# Mutating a nanobody against an archaeal ferredoxin-type protein

The binder, a nanobody, covers a surface formed by the target's N-terminal strand, the strands nearby and a few loop and helix residues around them. The target is a 4Fe-4S ferredoxin-type domain-containing protein from the TACK group of archaea. All structures and binding effects described here are computed, and none is measured.

Target sequence: MIAYYGYADGSGEYYVAIDFDKCDGCGKCIKKCPQSALELITQFIDLEDKVVVSVSKENRKKIKYICSSCKPDISQPSCAEACDKEAISIIWKPS

Starting nanobody: QVQLVESGGGLVQAGGSLRLSCAASGRTSSILIYGWFRQAPGKEREIVGAIYRPLGDTYYADSVRGRVTISRDYAQNTVYLQMNSLKPEDTAVYYCAAMRVRYSILNGDESQYDYWGQGTQVTVSS

In silico complex, binder last:
């Protein structure tokens, strides 16, 4: 199961993608996010509860603003760079 | 409105292959994700896989990983599910579903899919 947090509008399509199957809940990405946008949650996956990272509820509608400087064509986003499991990726398709 | 029509279901022997098609029509530019779901008799509907429209990234459930491929024909506005090495436990009704653009997505959460096809039966005999 993959979670996507972001937006699609006239400027483009931007999503923080989190693969819950790869995420181990280590929290390294949380420490590296300069906007403190990430939190641990418990997600029910494959008949089990699993601790994974997510974008916090208060930040999910704000991704356009809080992640404005974290586009892959500018620099490697800190959250994706911090993840040793390749569970976090940033999708950016500018218009 | 978006309409989805599945085709390609049928009877196939174990170890065989089958390709399902999902023809999408209507206002498809608002669709962010196409998903394939299945429901076996007496079981809950479950995700098989999904394709993220903008970049073509695919996701597959563990039960089918390595045996299925999802692809798109942009010109035909069609999504395919290629299934190989079929097993009797793959017997189910297969549904195509589509999700509009939104800010928070779980690609395996069927409640987030706005449009559904009628389903196509796949039966794998031993």

Residues are numbered sequentially along each chain, without an antibody numbering scheme. Mutations are always in the binder, and each mutant is built from and compared with the current lead, initially the starting nanobody.

1. The mutations are Y to F at position 103 and S to T at position 104, in CDR3. Y103 makes a backbone hydrogen bond with target G6 and rests against target R60 and K61, while S104 touches target Y5. This mutant is predicted to bind far less tightly than the current lead. It has no reliable modelled pose, and either the lost hydroxyl or the added methyl could be responsible.

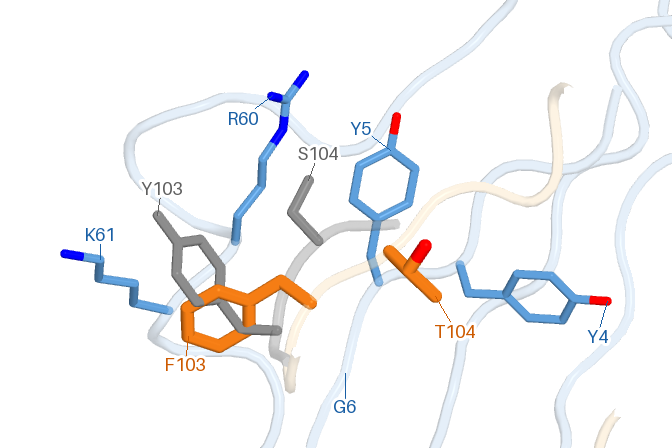
Y103F and S104T overlaid on the lead's pose near target Y5, G6, R60 and K61, with old side chains gray, new ones orange and target residues blue. Dashes in these pictures mark polar contacts in a single prediction; the text counts only contacts that most of the models share.

2. R changes to G at position 53 in CDR2, and G to R at position 108 in CDR3. R53 forms a salt bridge with target E13, and G108 only grazes target M1. Predicted affinity moves upward, and this mutant becomes the lead. G53 makes no stable contact, while R108 lies against target M1 and pairs with target D46. Binder Y52 gains contact with target Y4, although binder Y59 loses a hydrogen bond to target D21 and binder Y103 leaves target R60. This comparison cannot divide the credit between the mutations.

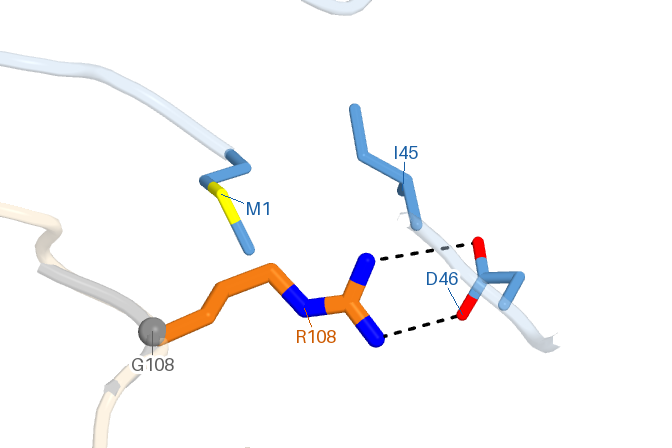
G108R beside target M1, I45 and D46.

3. L changes to T at position 32 in CDR1, and Y to G at position 103. L32 contacts target Y15, and Y103 contacts target G6 and K61. The mutant shows greatly reduced predicted binding, with no dependable pose. Both mutations remove nonpolar surface, and glycine may also loosen the loop, but their effects are not separated.

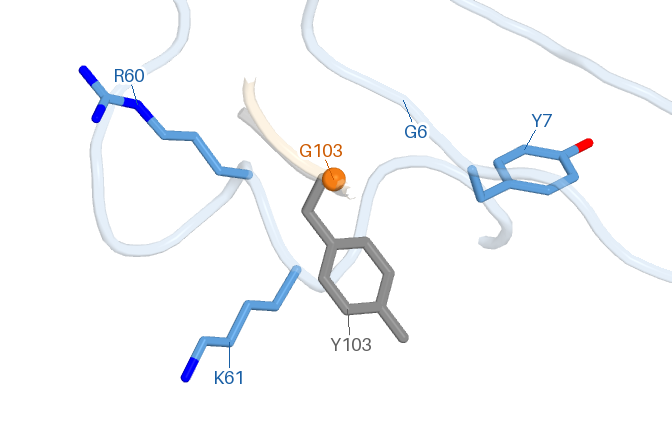
Y103G near target G6, Y7, R60 and K61.

4. The mutation is L to V at position 106 in CDR3, where leucine nestles against target M1, A3 and F20. The mutant is expected to bind much less strongly than the current lead, and its placement is uncertain. Valine is also hydrophobic, but it is shorter and branches next to the backbone, so it probably fits this patch poorly.

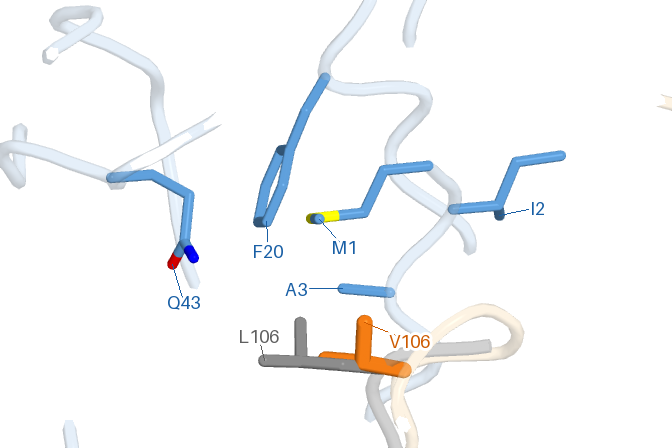
L106V among target M1, I2, A3, F20 and Q43.

5. N changes to W at position 107 in CDR3. N107 touches target I2 and makes two hydrogen bonds to its backbone, one of them through its own backbone. Taken alone, this mutation is predicted to make binding far weaker. No convincing pose emerges. The bulky indole probably cannot reproduce the close polar fit of asparagine's small amide.

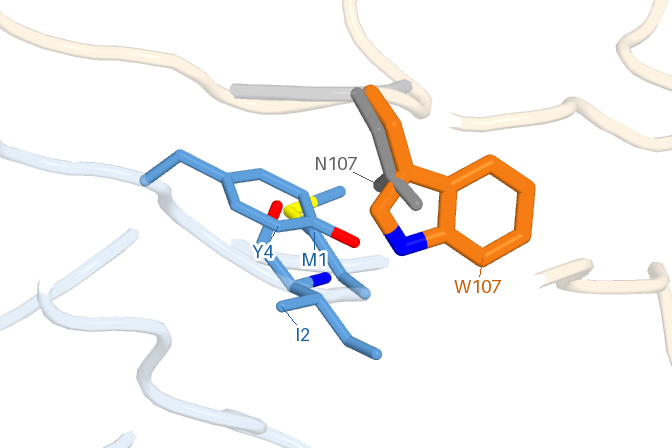
N107W beside target M1, I2 and Y4.

6. Y changes to E at position 103, replacing the ring that lies against target K61. Computed affinity moves downward. The backbone bond to target G6 survives, but the K61 contact goes and no salt bridge forms. An opposite charge near this lysine seems a poor substitute for tyrosine's fit.

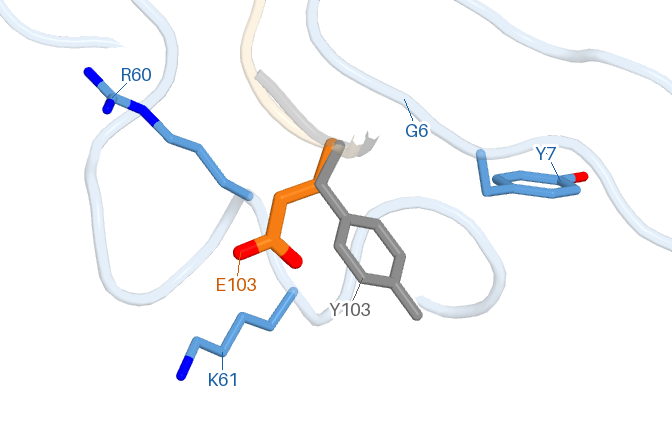
Y103E near target G6, Y7, R60 and K61.

7. The mutation is Y to H at position 52 in CDR2. Y52 contacts target Y4, Y15 and I91 and hydrogen bonds to target E13. The mutant shows sharply reduced predicted binding and no trustworthy pose. Histidine's smaller, more polar ring probably cannot both cover these hydrophobic strand residues and reach the glutamate.

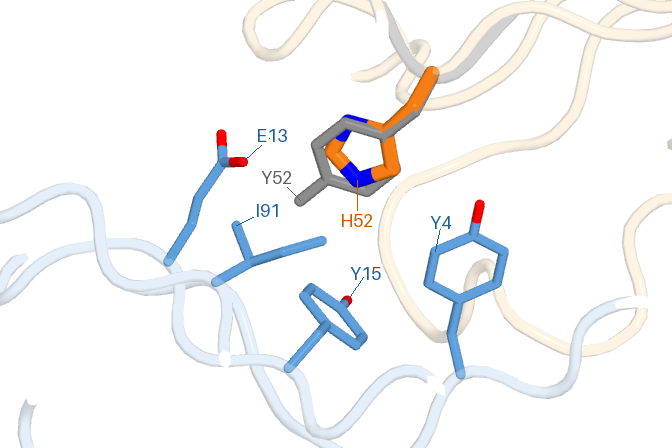
Y52H overlaid on the lead's pose near target Y4, E13, Y15 and I91.

8. Y changes to F at position 52, and R to L at position 108. The old side chains make a hydrogen bond to target E13 and a salt bridge to target D46, respectively. The mutant is predicted to bind far less strongly than the current lead, without a settled pose. Neither new side chain can make those polar interactions, though the pair does not reveal which loss matters.

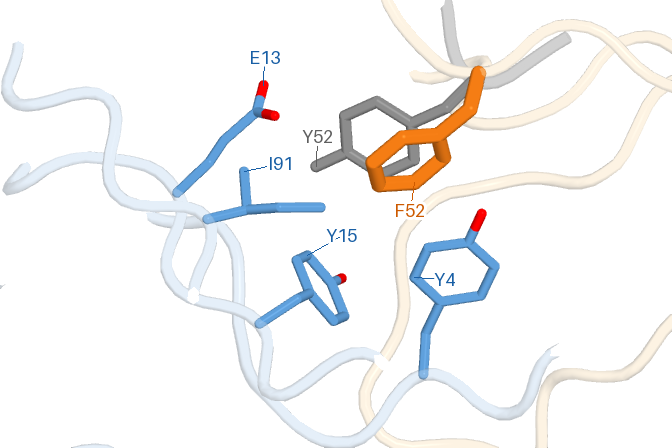
Y52F overlaid on the lead's pose near target Y4, E13, Y15 and I91.

9. Y changes to S at position 59 in CDR2, and L to T at position 106. Y59 covers target M1 and I2 and hydrogen bonds to the M1 backbone, while L106 meets target M1, A3 and F20. This mutant is predicted to bind less tightly than the current lead. S59 only brushes target I2, and T106 keeps only target M1. A new salt bridge from binder R108 to target D21 apparently fails to offset the lost packing. The contacts do not explain why the drop is milder than with valine alone at 106.

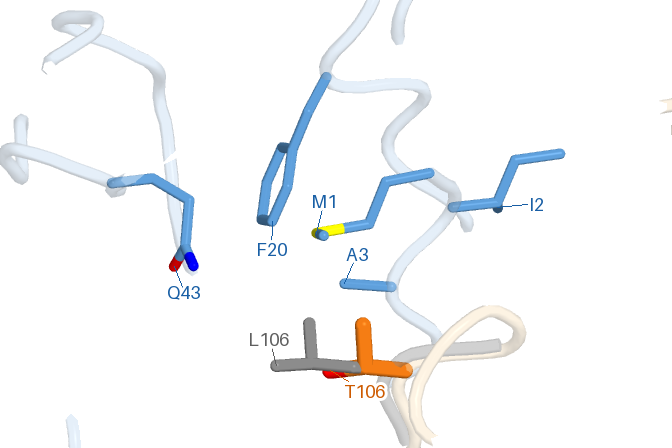
L106T among target M1, I2, A3, F20 and Q43.

10. The mutation is Y to M at position 103, the residue touching target G6 and K61. Modelled affinity falls steeply. Methionine keeps both contacts, although neighboring binder S104 loses target Y5. A flexible chain may support the loop less well than tyrosine does, but the contacts do not account for it faring worse than glutamate.

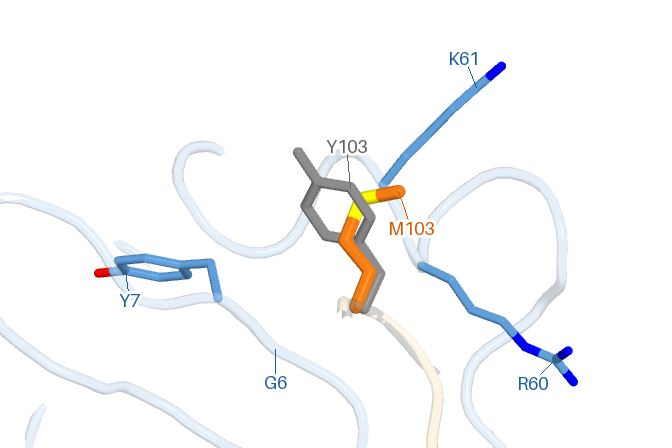
Y103M near target G6, Y7, R60 and K61.

11. Y changes to W at position 103, placing a larger ring where tyrosine meets target G6 and K61. The mutant shows much poorer predicted binding, and no pose is well supported. Together with the glutamate and methionine results, this suggests a need for tyrosine's particular shape and chemistry, which bulk or aromaticity alone does not supply.

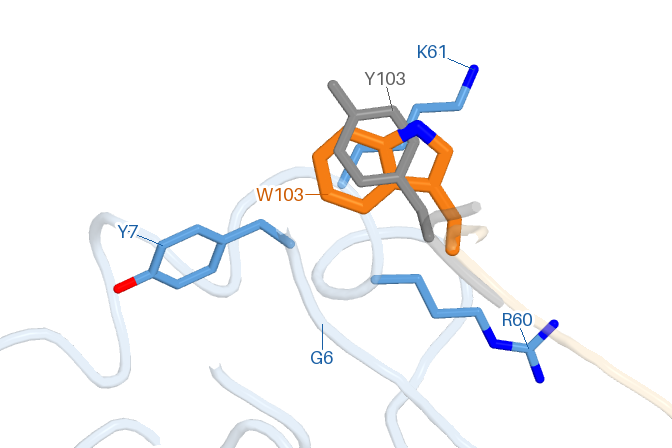
Y103W near target G6, Y7, R60 and K61.

12. S changes to G at position 104, where serine sits against target Y5. The mutant is expected to bind far less strongly than the current lead and cannot be placed reliably. Glycine removes the side chain and probably adds flexibility between binder residues 103 and 105, whose backbones bond to target G6 and Y4.

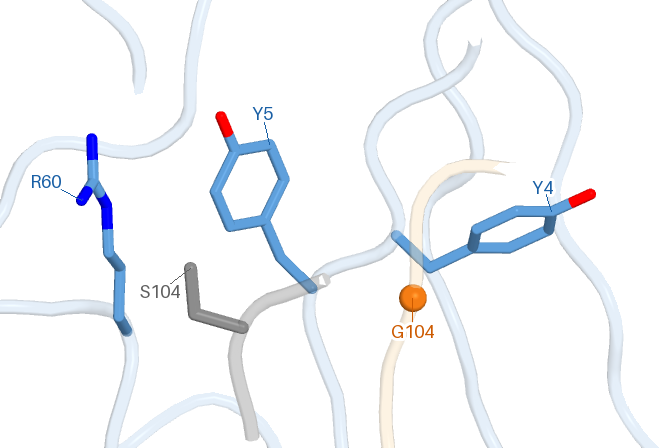
S104G overlaid on the lead's pose near target Y4, Y5 and R60.

13. The mutation is P to D at position 54 in CDR2, where proline leans on target E13. Taken alone, it is predicted to tighten binding, and the mutant becomes the lead, retaining G53 and R108. D54 has only marginal contact with target K93, so direct contacts do not explain the gain. Attraction to that lysine or a more relaxed loop could contribute.

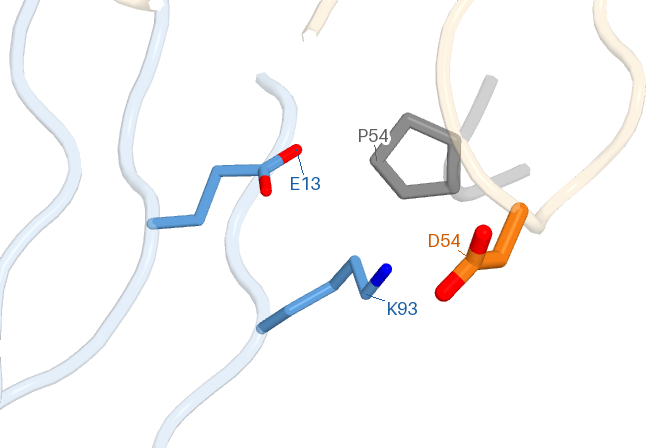
P54D near target E13 and K93.

14. R reverts to G at position 108, removing the side chain that contacts target M1 and pairs with target D46. Predicted affinity hardly moves, and the lead keeps R108. G108 just skims target M1. Binder Y59 regains its bond to target D21 and binder N107 touches target Y4, while binder D62 comes near the like-charged D21. The salt bridge thus looks dispensable, which hints that the gain in mutant 2 comes from position 53.

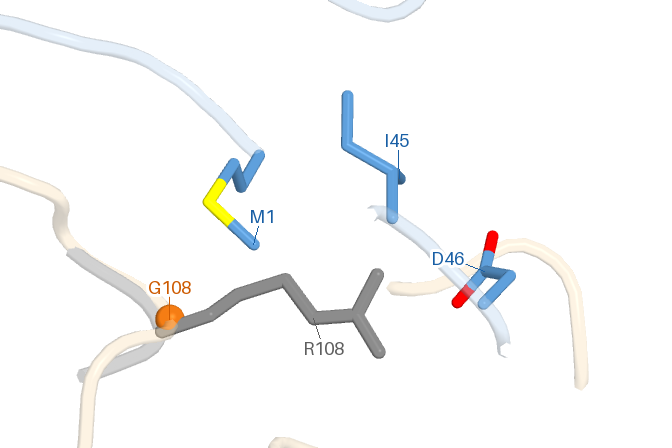
R108G beside target M1, I45 and D46.

15. N changes to P at position 107, the residue doubly hydrogen bonded to target I2. The mutant shows greatly reduced computed binding. P107 touches target Y4 but loses both bonds, probably because proline has neither a backbone NH nor a side-chain amide. Binder L55 and I105 gain packing, but binder I33 leaves target Y4, and binder Y52 and Y59 lose their hydrogen bonds to target E13 and M1.

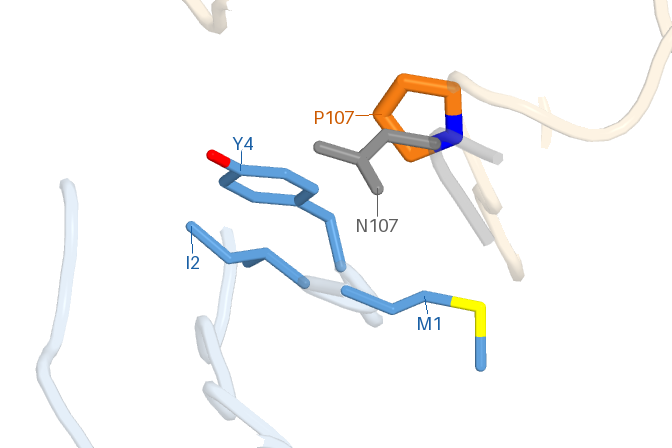
N107P beside target M1, I2 and Y4.

16. Y changes to E at position 59, and N to K at position 107. The old residues hydrogen bond to the backbones of target M1 and I2, respectively. The mutant is predicted to bind much less strongly, with no credible pose. Flexible charged chains probably suit this snug strand end poorly, though either mutation could dominate.

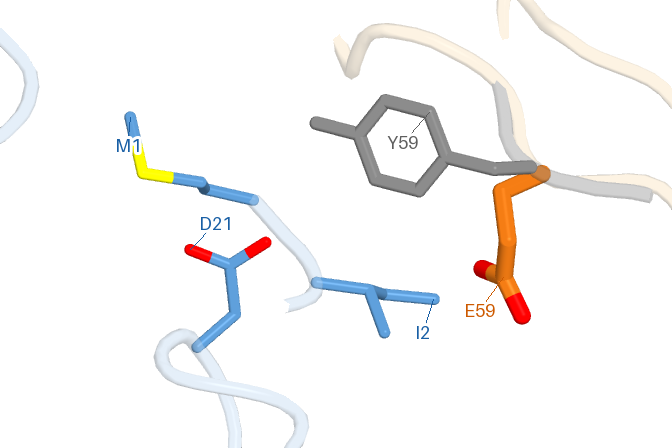
Y59E overlaid on the lead's pose near target M1, I2 and D21.

17. Y changes to L at position 52, and L to Y at position 106. Y52 contacts target Y4, E13, Y15 and I91, and L106 contacts target M1, A3 and F20. This mutant is expected to bind far less tightly. The pose shifts: L52 keeps only target I91, while Y106 moves to target K93 and P94 and hydrogen bonds to the P94 backbone. Binder R102 loses its bond to target Y15. Together, the mutations appear to dislodge the binder from its original fit.

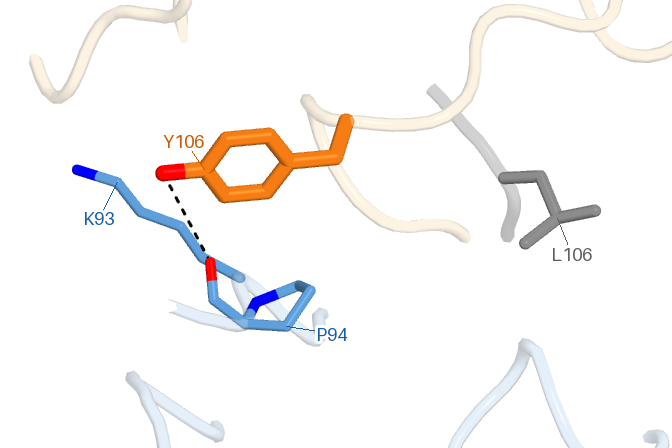
L106Y near target K93 and P94, with the old binder overlaid on the new pose.

The best design overall is mutant 13, which carries R53G, P54D and G108R. It has a confidently modelled interface and is predicted to bind far better than the starting nanobody.

Final sequence: QVQLVESGGGLVQAGGSLRLSCAASGRTSSILIYGWFRQAPGKEREIVGAIYGDLGDTYYADSVRGRVTISRDYAQNTVYLQMNSLKPEDTAVYYCAAMRVRYSILNRDESQYDYWGQGTQVTVSS

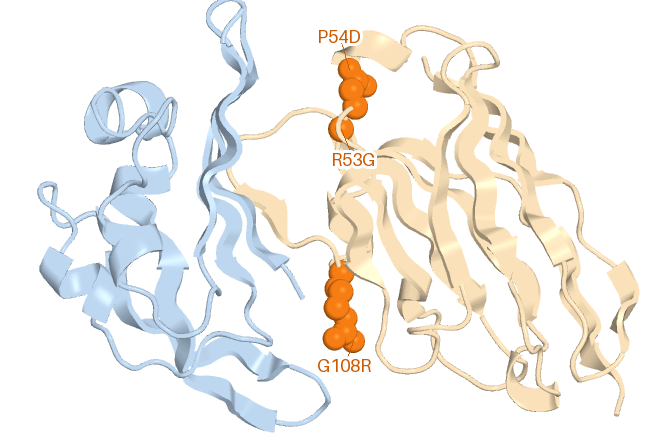
The final complex, with the target pale blue, the binder pale orange and the side chains that differ from the start as orange spheres.

The predictions favor a CDR3 whose backbone pairs with target G6, Y4 and I2 through binder positions 103, 105 and 107. They prefer tyrosine at 103 against target K61, serine at 104 against target Y5, leucine at 106 on the patch of target M1, A3 and F20, and asparagine at 107. In CDR2 they favor tyrosine at 52, which combines hydrophobic packing with a hydrogen bond to target E13. Binder Y59 and L32 also seem worth keeping, although each is changed only alongside another mutation.

The room for predicted improvement lies at the rim, with glycine at 53 and aspartate at 54, while 108 accepts arginine or glycine. The predictions argue against resizing the central side chains, putting glycine at 104 or proline at 107, and giving up close packing for a charge.